# Fitting a minibinder to a hemerythrin-like helical surface

How does a small protein grip a surface where greasy and charged side chains lie close together? Covering nonpolar atoms releases water, but covering a charge without supplying a partner is costly. Our target, a hemerythrin-like domain-containing protein from unclassified Chloroflexota, poses this problem on its helices.

Target sequence: MTQTLPQVGHEHHERLLQHVNQLPEVADRLLTEPAAELRADVDGIAEFLTGTLVPHVDSAERTLYPELERMYQNRHSMSPMRREHVEVRRLVAEFAKLTAEIDAGHTSLGRTLALRRVLFQLYALLKIHLAEEEVYLRIVDHGVATDVADVLAAALDHPGFRTA

Starting 72-residue minibinder: MSDDETLTPEELAALLRELAEALFDTLKKFLGVSESKREKVVEALMKALAERAKGGKGVNDLMDEIIRQYKN

Predicted starting complex, target first:
């Protein structure tokens, strides 16, 4: 065991974010470039979503979120994050469906526009999600040395930790 | 494009707005951005998306700024 859970989580988030920040480029090119020119990029996104992102989502639900719920003494404290995971899974499934239809040799402007929209929806949601999760990782890391209850009370039941 | 159709400037602008609206809907639903901000944020997103097509900074910096403002 060479690193703490927050340290491993932070490094993993940086890798995820690198992939997420590239989604708009592929999405923009779907309208201007032939599908053959983008196949490797789309396949790379598919591999990222199924081989990296979904396992991260599964792992957070099994490990990080239960730990935070114990720390908060509130089993609902991670409900907003779990709800975001539901939408992530839906968008990943939609991406897989659209790419499978395109791979079957039938592309259309409608399918291309839908795929582009899904990529941007994934992009926006994942940037929000990873930024929120990074705050939670820092709370776990910092909470070993600080009063976690005060920080978590400010964070409970609010997306993005706003105090409005 | 995939259907051998060329999109008019008006059609491209409409598609760009549709995308910016979808991004705002995501920001509203999951980050809590106020509906009163829709017009301003959609306009900024449309500008960033258009500048990306021309090799500009693109949407990443704008999204980072929006998220930073709402995280506290």
């Amino acid at each position: 065991m060479t690193q703490t859970l927050p340290q491993v989580g932070h490094e993993h988030h940086e890798r995820l974010l690198q992939h997420v920040n590239q989604l708009p480029e592929v999405a923009d090119r779907l309208l201007t470039e032939p599908a053959a020119e983008l196949r490797a990029d789309v396949d790379g996104i598919a591999e990222f979503l199924t081989g990296t992102l979904v396992p991260h989502v599964d792992s957070a639900e099994r490990t990080l979120y239960p730990e935070l719920e114990r720390m908060y003494q509130n089993r609902h404290s991670m409900s907003p994050m779990r709800r975001e995971h539901v939408e992530v899974r839906r968008l990943v499934a939609e991406f897989a469906k659209l790419t499978a239809e395109i791979d079957a040799g039938h592309t259309s402007l409608g399918r291309t526009l839908a795929l582009r929209r899904v990529l941007f929806q994934l992009y926006a949601l994942l940037k929000i999600h990873l930024a929120e999760e990074e705050v939670y990782l820092r709370i776990v890391d910092h909470g070993v040395a600080t009063d976690v209850a005060d920080v978590l009370a400010a964070a409970l039941d609010h997306p993005g930790f706003r105090t409005a | 494009m995939s259907d051998d159709e060329t999109l008019t400037p008006e059609e491209l602008a409409a598609l760009l707005r549709e995308l910016a609206e979808a991004l705002f809907d995501t920001l509203k639903k999951f980050l809590g951005v106020s509906e009163s901000k829709r017009e301003k944020v959609v306009e900024a997103l449309m500008k960033a998306l258009a500048e990306r097509a021309k090799g500009g900074k693109g949407v990443n910096d704008l999204m980072d700024e929006i998220i930073r403002q709402y995280k506290n």

All structures and binding outcomes here are model predictions, and experiments might show something different. Each step is compared with the parent sequence, the best design up to that point. Mutated residues belong to the binder, and the residues they contact belong to the target.

## Step 1: Phe30Val + Leu49Ser

Phe30, on binder helix 1, lies against Glu84, Glu87, Leu125 and Ile128, while Leu49 on helix 2 meets Phe120. Computed binding goes down sharply, and no reliable pose emerges. Both replacements remove nonpolar bulk, a plausible cause, but their effects cannot be separated.

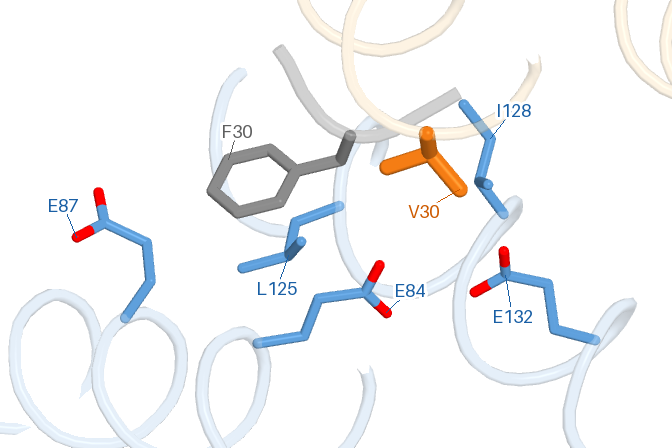
Phe30Val near Glu84, Glu87, Leu125 and Ile128, with the old side chain gray, the new one orange and target residues blue. Here and below, any dashes link polar atoms that lie close in one sampled model; a bond that most other predictions lack is treated as absent in the text.

## Step 2: Leu23His + Ile67Thr

Leu23 on helix 1 rests on Phe120, and Ile67 on helix 3 contacts Lys127 and Ile128. The variant scores far below the parent sequence and cannot be placed with confidence. Polar groups may be unwelcome at either position or both.

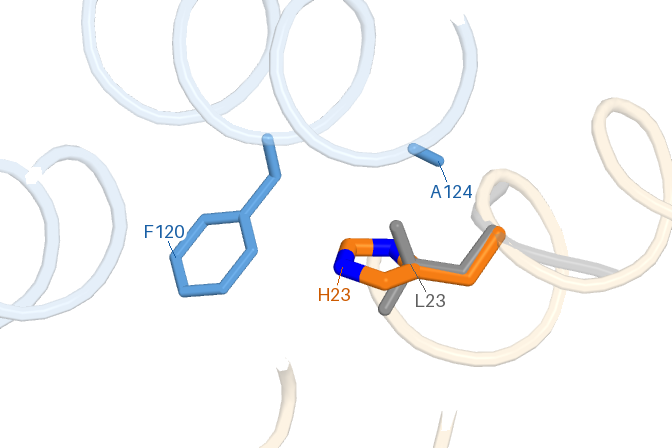
Leu23His, laid onto the earlier pose, beside Phe120 and Ala124.

## Step 3: Leu19Gln + Leu27Ala

On helix 1, Leu19 touches Arg117 and Phe120, and Leu27 touches Ile128. Computed binding goes down. Gln19 keeps only Phe120 and Ala27 hardly reaches Ile128, although binder Leu23 picks up Ala124. Thinner packing probably explains the loss.

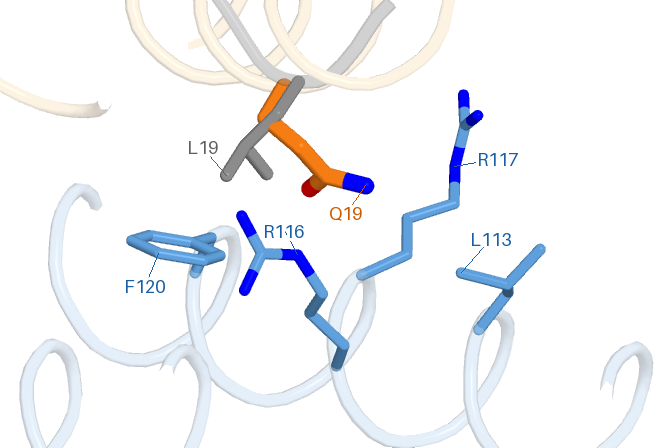
Leu19Gln with Leu113, Arg116, Arg117 and Phe120.

## Step 4: Lys71Leu

Lys71, near the end of helix 3, contacts Ala131. With leucine there, computed binding goes up by a large margin. Leu71 retains Ala131 and adds Glu132 and Val135. A branched hydrocarbon likely covers this patch better than a flexible chain whose charged tip needs water. This variant becomes the parent sequence.

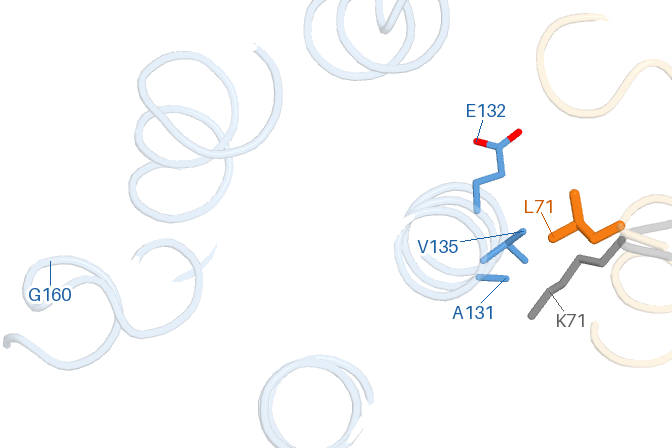
Lys71Leu with Ala131, Glu132, Val135 and Gly160.

## Step 5: Leu19Ile + Leu23Arg

Both leucines lean on Phe120 in the new parent sequence. The pair of mutations scores far below it, leaving no trustworthy pose. Putting arginine's charge into a nonpolar contact seems the likelier problem, though isoleucine's different shape could contribute.

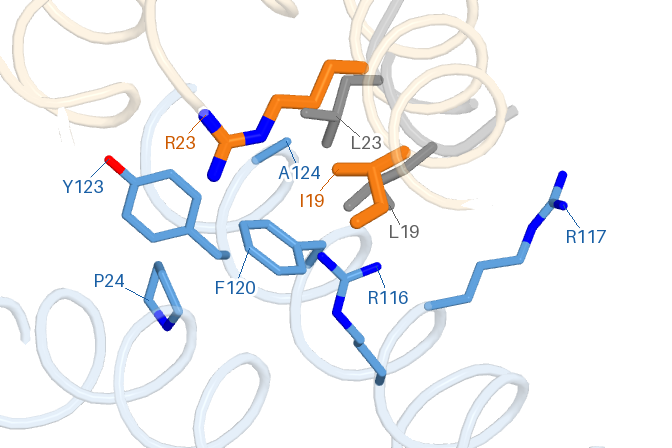
Leu19Ile + Leu23Arg, laid onto the earlier pose, with Pro24, Arg116, Arg117, Phe120, Tyr123 and Ala124.

## Step 6: Leu27Val

Leu27 sits against Ile128. Shortening it to valine makes computed binding go down. Val27 still meets Ile128, but binder Leu71 loses Val135. The shorter residue, which is also less suited to a helix, may subtly change how the binder sits.

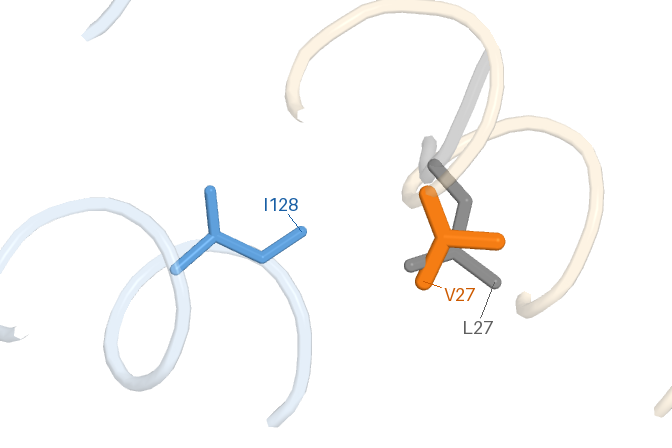
Leu27Val next to Ile128.

## Step 7: Ile67Val

Ile67 spans Lys127 and Ile128, and valine is just one carbon smaller. Computed binding goes down steeply. Val67 holds Ile128 but loses Lys127, while binder Leu23 gains Ala124. Reaching the hydrocarbon stem of Lys127 apparently matters: even a conservative mutation can be expensive.

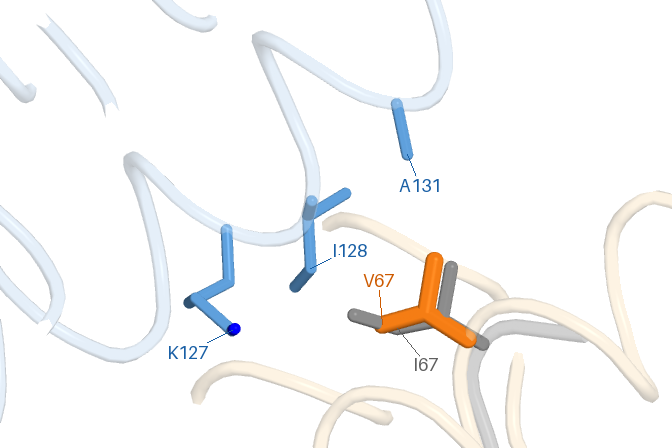
Ile67Val with Lys127, Ile128 and Ala131.

## Step 8: Leu15Glu + Met63Phe

Leu15 on helix 1 touches Leu113, and Met63 on helix 3 lies across Tyr123, Ala124 and Lys127. This variant scores above the parent sequence and replaces it.

Glu15 keeps Leu113 and forms a salt bridge with Arg117, while Phe63 covers Tyr123 and Ala124 without Lys127. Binder Leu7 gains Leu109 and Leu113, Leu19 regains Arg117, and Asn60 loses a backbone hydrogen bond to Tyr123. The charge pair, the rigid ring or both could be responsible.

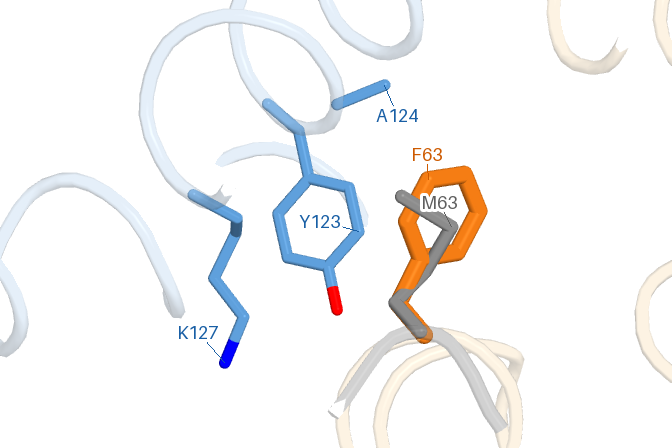
Met63Phe with Tyr123, Ala124 and Lys127.

## Step 9: Lys54Glu

Lys54 on helix 2 has no lasting contact with the target. Reversing its charge leaves computed binding about the same, and the parent sequence stays. Glu54 finds no steady partner either, which probably explains the indifference.

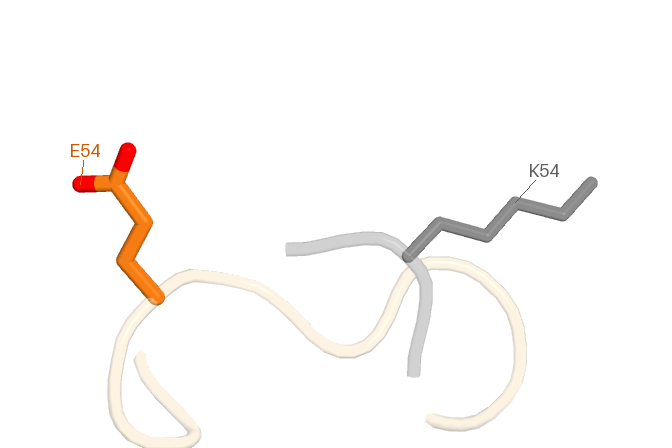
Lys54Glu, with the old binder laid onto the new pose and no target residue close enough to draw.

## Step 10: Leu19Thr + Asn60Ala

Leu19 contacts Arg117 and Phe120. Asn60, on helix 3, lies against Tyr123 and hydrogen-bonds to it and to Lys127. The variant scores level with the parent sequence and is not kept.

Thr19 retains Phe120 and hydrogen-bonds to Arg116, while Ala60 only grazes Tyr123. Elsewhere, binder Glu15 pairs with Arg116, Ala22 meets Gln121 and Phe63 loses Tyr123. Gains may be offsetting losses.

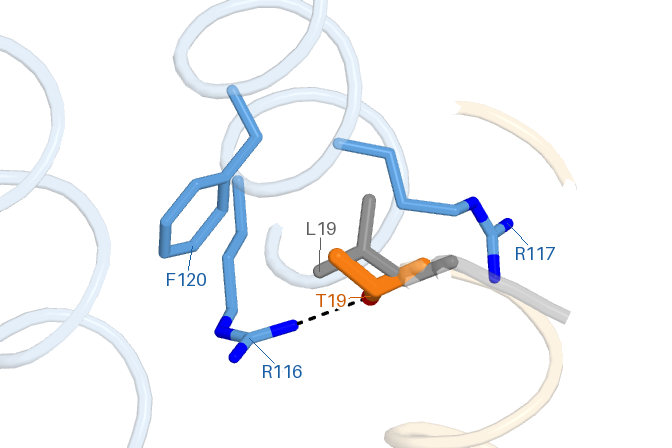
Leu19Thr with Arg116, Arg117 and Phe120.

## Step 11: Thr26Ile

Thr26 on helix 1 rests against Ala124 and Leu125. Computed binding is essentially unchanged, so threonine stays. Ile26 keeps those partners and adds Gln121, suggesting that either beta-branched residue fits and that extra contact need not help.

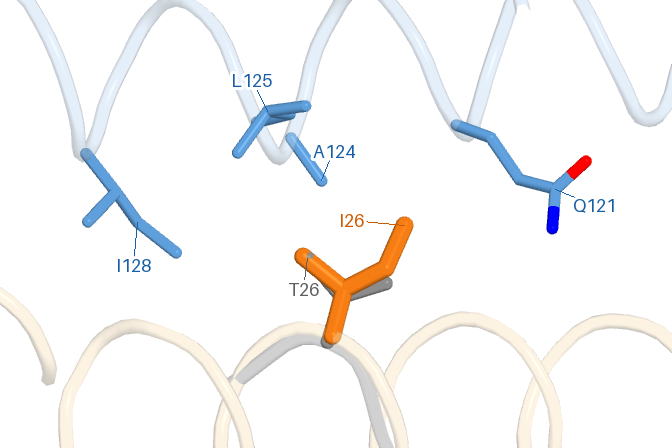
Thr26Ile with Gln121, Ala124, Leu125 and Ile128.

## Step 12: Glu39Arg

Glu39 on helix 2 makes no persistent target contact. The arginine variant scores about the same as the parent sequence and is set aside. Arg39 also stays clear of the target, so its charge likely matters little.

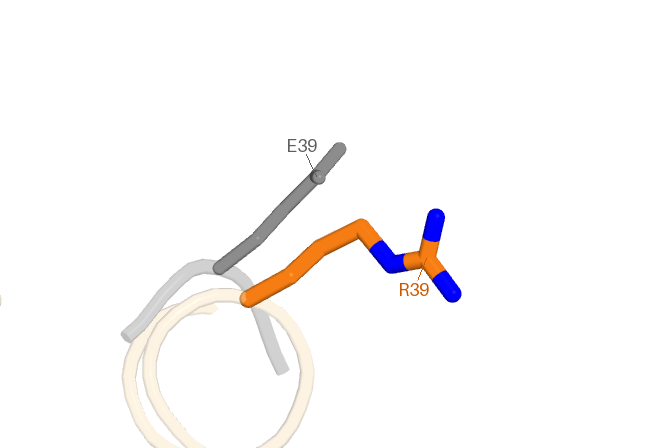
Glu39Arg, with no target residue near enough to draw.

## Step 13: Leu23Gln

Leu23, whose partner is Phe120, now changes alone. Computed binding goes down. Gln23 merely brushes Phe120, Tyr123 and Ala124, so its amide seems a poor substitute for hydrocarbon. This fits the losses with histidine and arginine, although those came with other mutations.

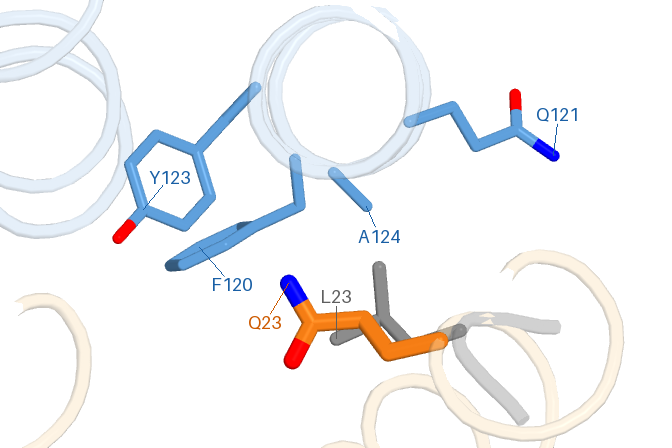
Leu23Gln with Phe120, Gln121, Tyr123 and Ala124.

## Step 14: Phe30Lys

Phe30 lies against Glu84, Glu87 and Leu125. Lysine here scores far below the parent sequence. The binder shifts, and Lys30 touches Glu84 and Ile128 without forming a salt bridge. Binder Thr26 loses Leu125, while Asn60 gains Asn21. Despite the nearby acids, this spot appears to need the ring's broad nonpolar face.

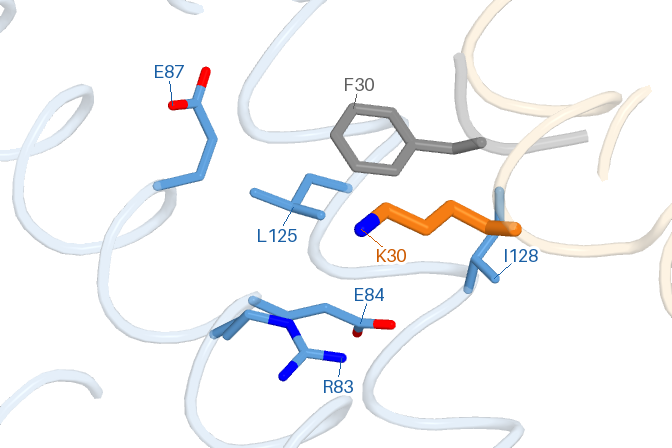
Phe30Lys with Arg83, Glu84, Glu87, Leu125 and Ile128.

## Step 15: Asn60Ala + Phe63Val

Asn60 hydrogen-bonds to Tyr123 and Lys127, and Phe63 covers Tyr123 and Ala124. Together the mutations make computed binding go down a long way.

Ala60 touches Pro24 and Tyr123, and Val63 keeps the ring's partners. Binder Leu7 loses Leu113, Thr26 loses Ala124 and Ala22 gains Gln121. Since Asn60Ala is tolerated in step 10, suspicion falls on the smaller side chain at 63, though Thr19 may have compensated there.

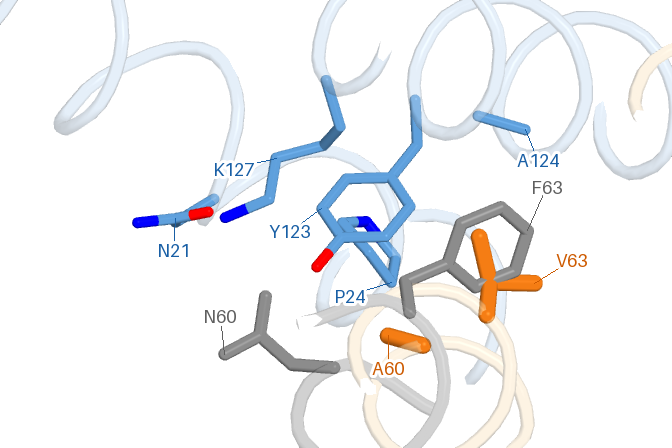
Asn60Ala + Phe63Val with Asn21, Pro24, Tyr123, Ala124 and Lys127.

## Step 16: Leu19Lys + Ile67Met

Leu19 meets Arg117 and Phe120, while Ile67 meets Lys127 and Ile128. The result scores far below the parent sequence. The binder adopts a different pose, with Lys19 on Ala131 and Met67 on Phe120. Repulsion from Arg117 or the loss of isoleucine's shape may disfavor the original arrangement.

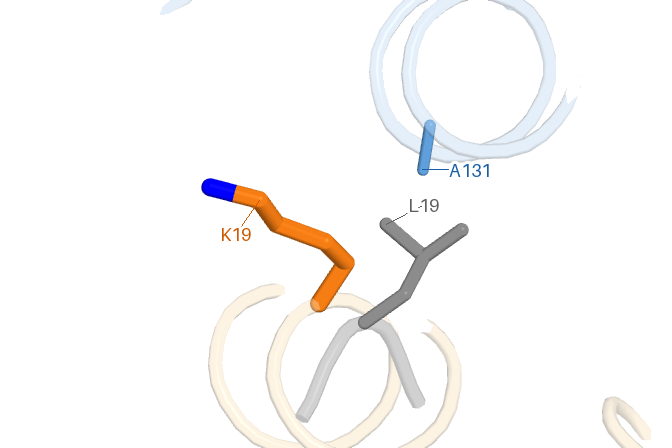
Leu19Lys near Ala131, with the old binder laid onto the new pose.

## Step 17: Glu18Asp + Val59Ile

Glu18 on helix 1 forms a salt bridge with Arg117, and Val59 on helix 3 touches Tyr123. Computed binding holds about steady, and neither mutation is kept. Asp18 scarcely reaches Arg117, Ile59 contacts Pro24 instead of Tyr123, and binder Asn60 loses its hydrogen bond to Lys127. The contacts do not explain why these losses cost so little.

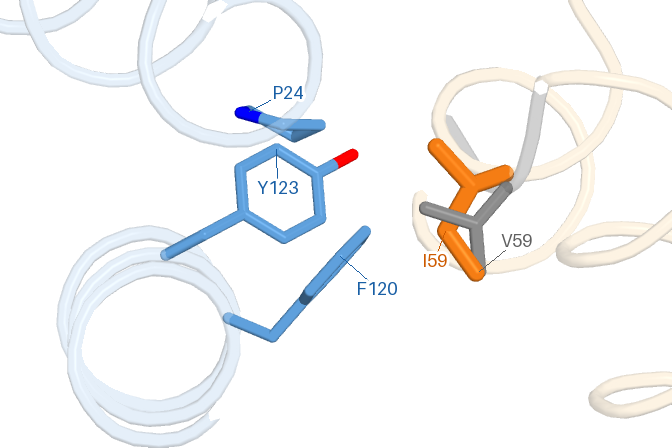
Val59Ile with Pro24, Phe120 and Tyr123.

## What this target wants from a binder

The best design comes from step 8 and carries Leu15Glu + Met63Phe + Lys71Leu. It scores far above the start, with a confidently predicted interface.

Final sequence: MSDDETLTPEELAAELRELAEALFDTLKKFLGVSESKREKVVEALMKALAERAKGGKGVNDLFDEIIRQYLN

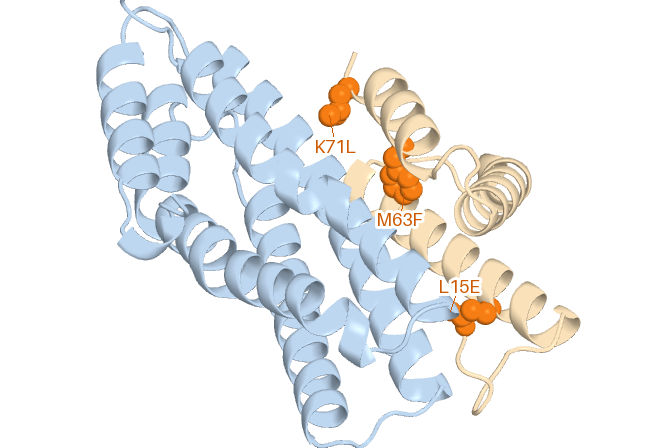
The final complex, with the target pale blue, the binder pale orange and side chains that differ from the start as orange spheres.

The predictions favor close nonpolar packing along the target helix from Phe120 to Val135. On the binder, that means Leu23 against Phe120, Leu27 against Ile128, Phe30 over Leu125, Ile67 across Lys127 and Ile128, and Leu71 reaching Val135. A large side chain at 63, over Tyr123 and Ala124, also seems preferred, though that evidence comes from paired mutations.

Around this core, binder Glu15 and Glu18 pair with Arg117, Arg52 with Asp28, and Asp64 with Lys127, but none of these bridges is tested alone. Positions 26, 39 and 54 tolerate the mutations tried, as do 18, 19, 59 and 60 in particular combinations.

The predictions argue against shortening the side chains at 27 or 67, making 23 polar, or trading the ring at 30 for a charge merely because opposite charges lie nearby.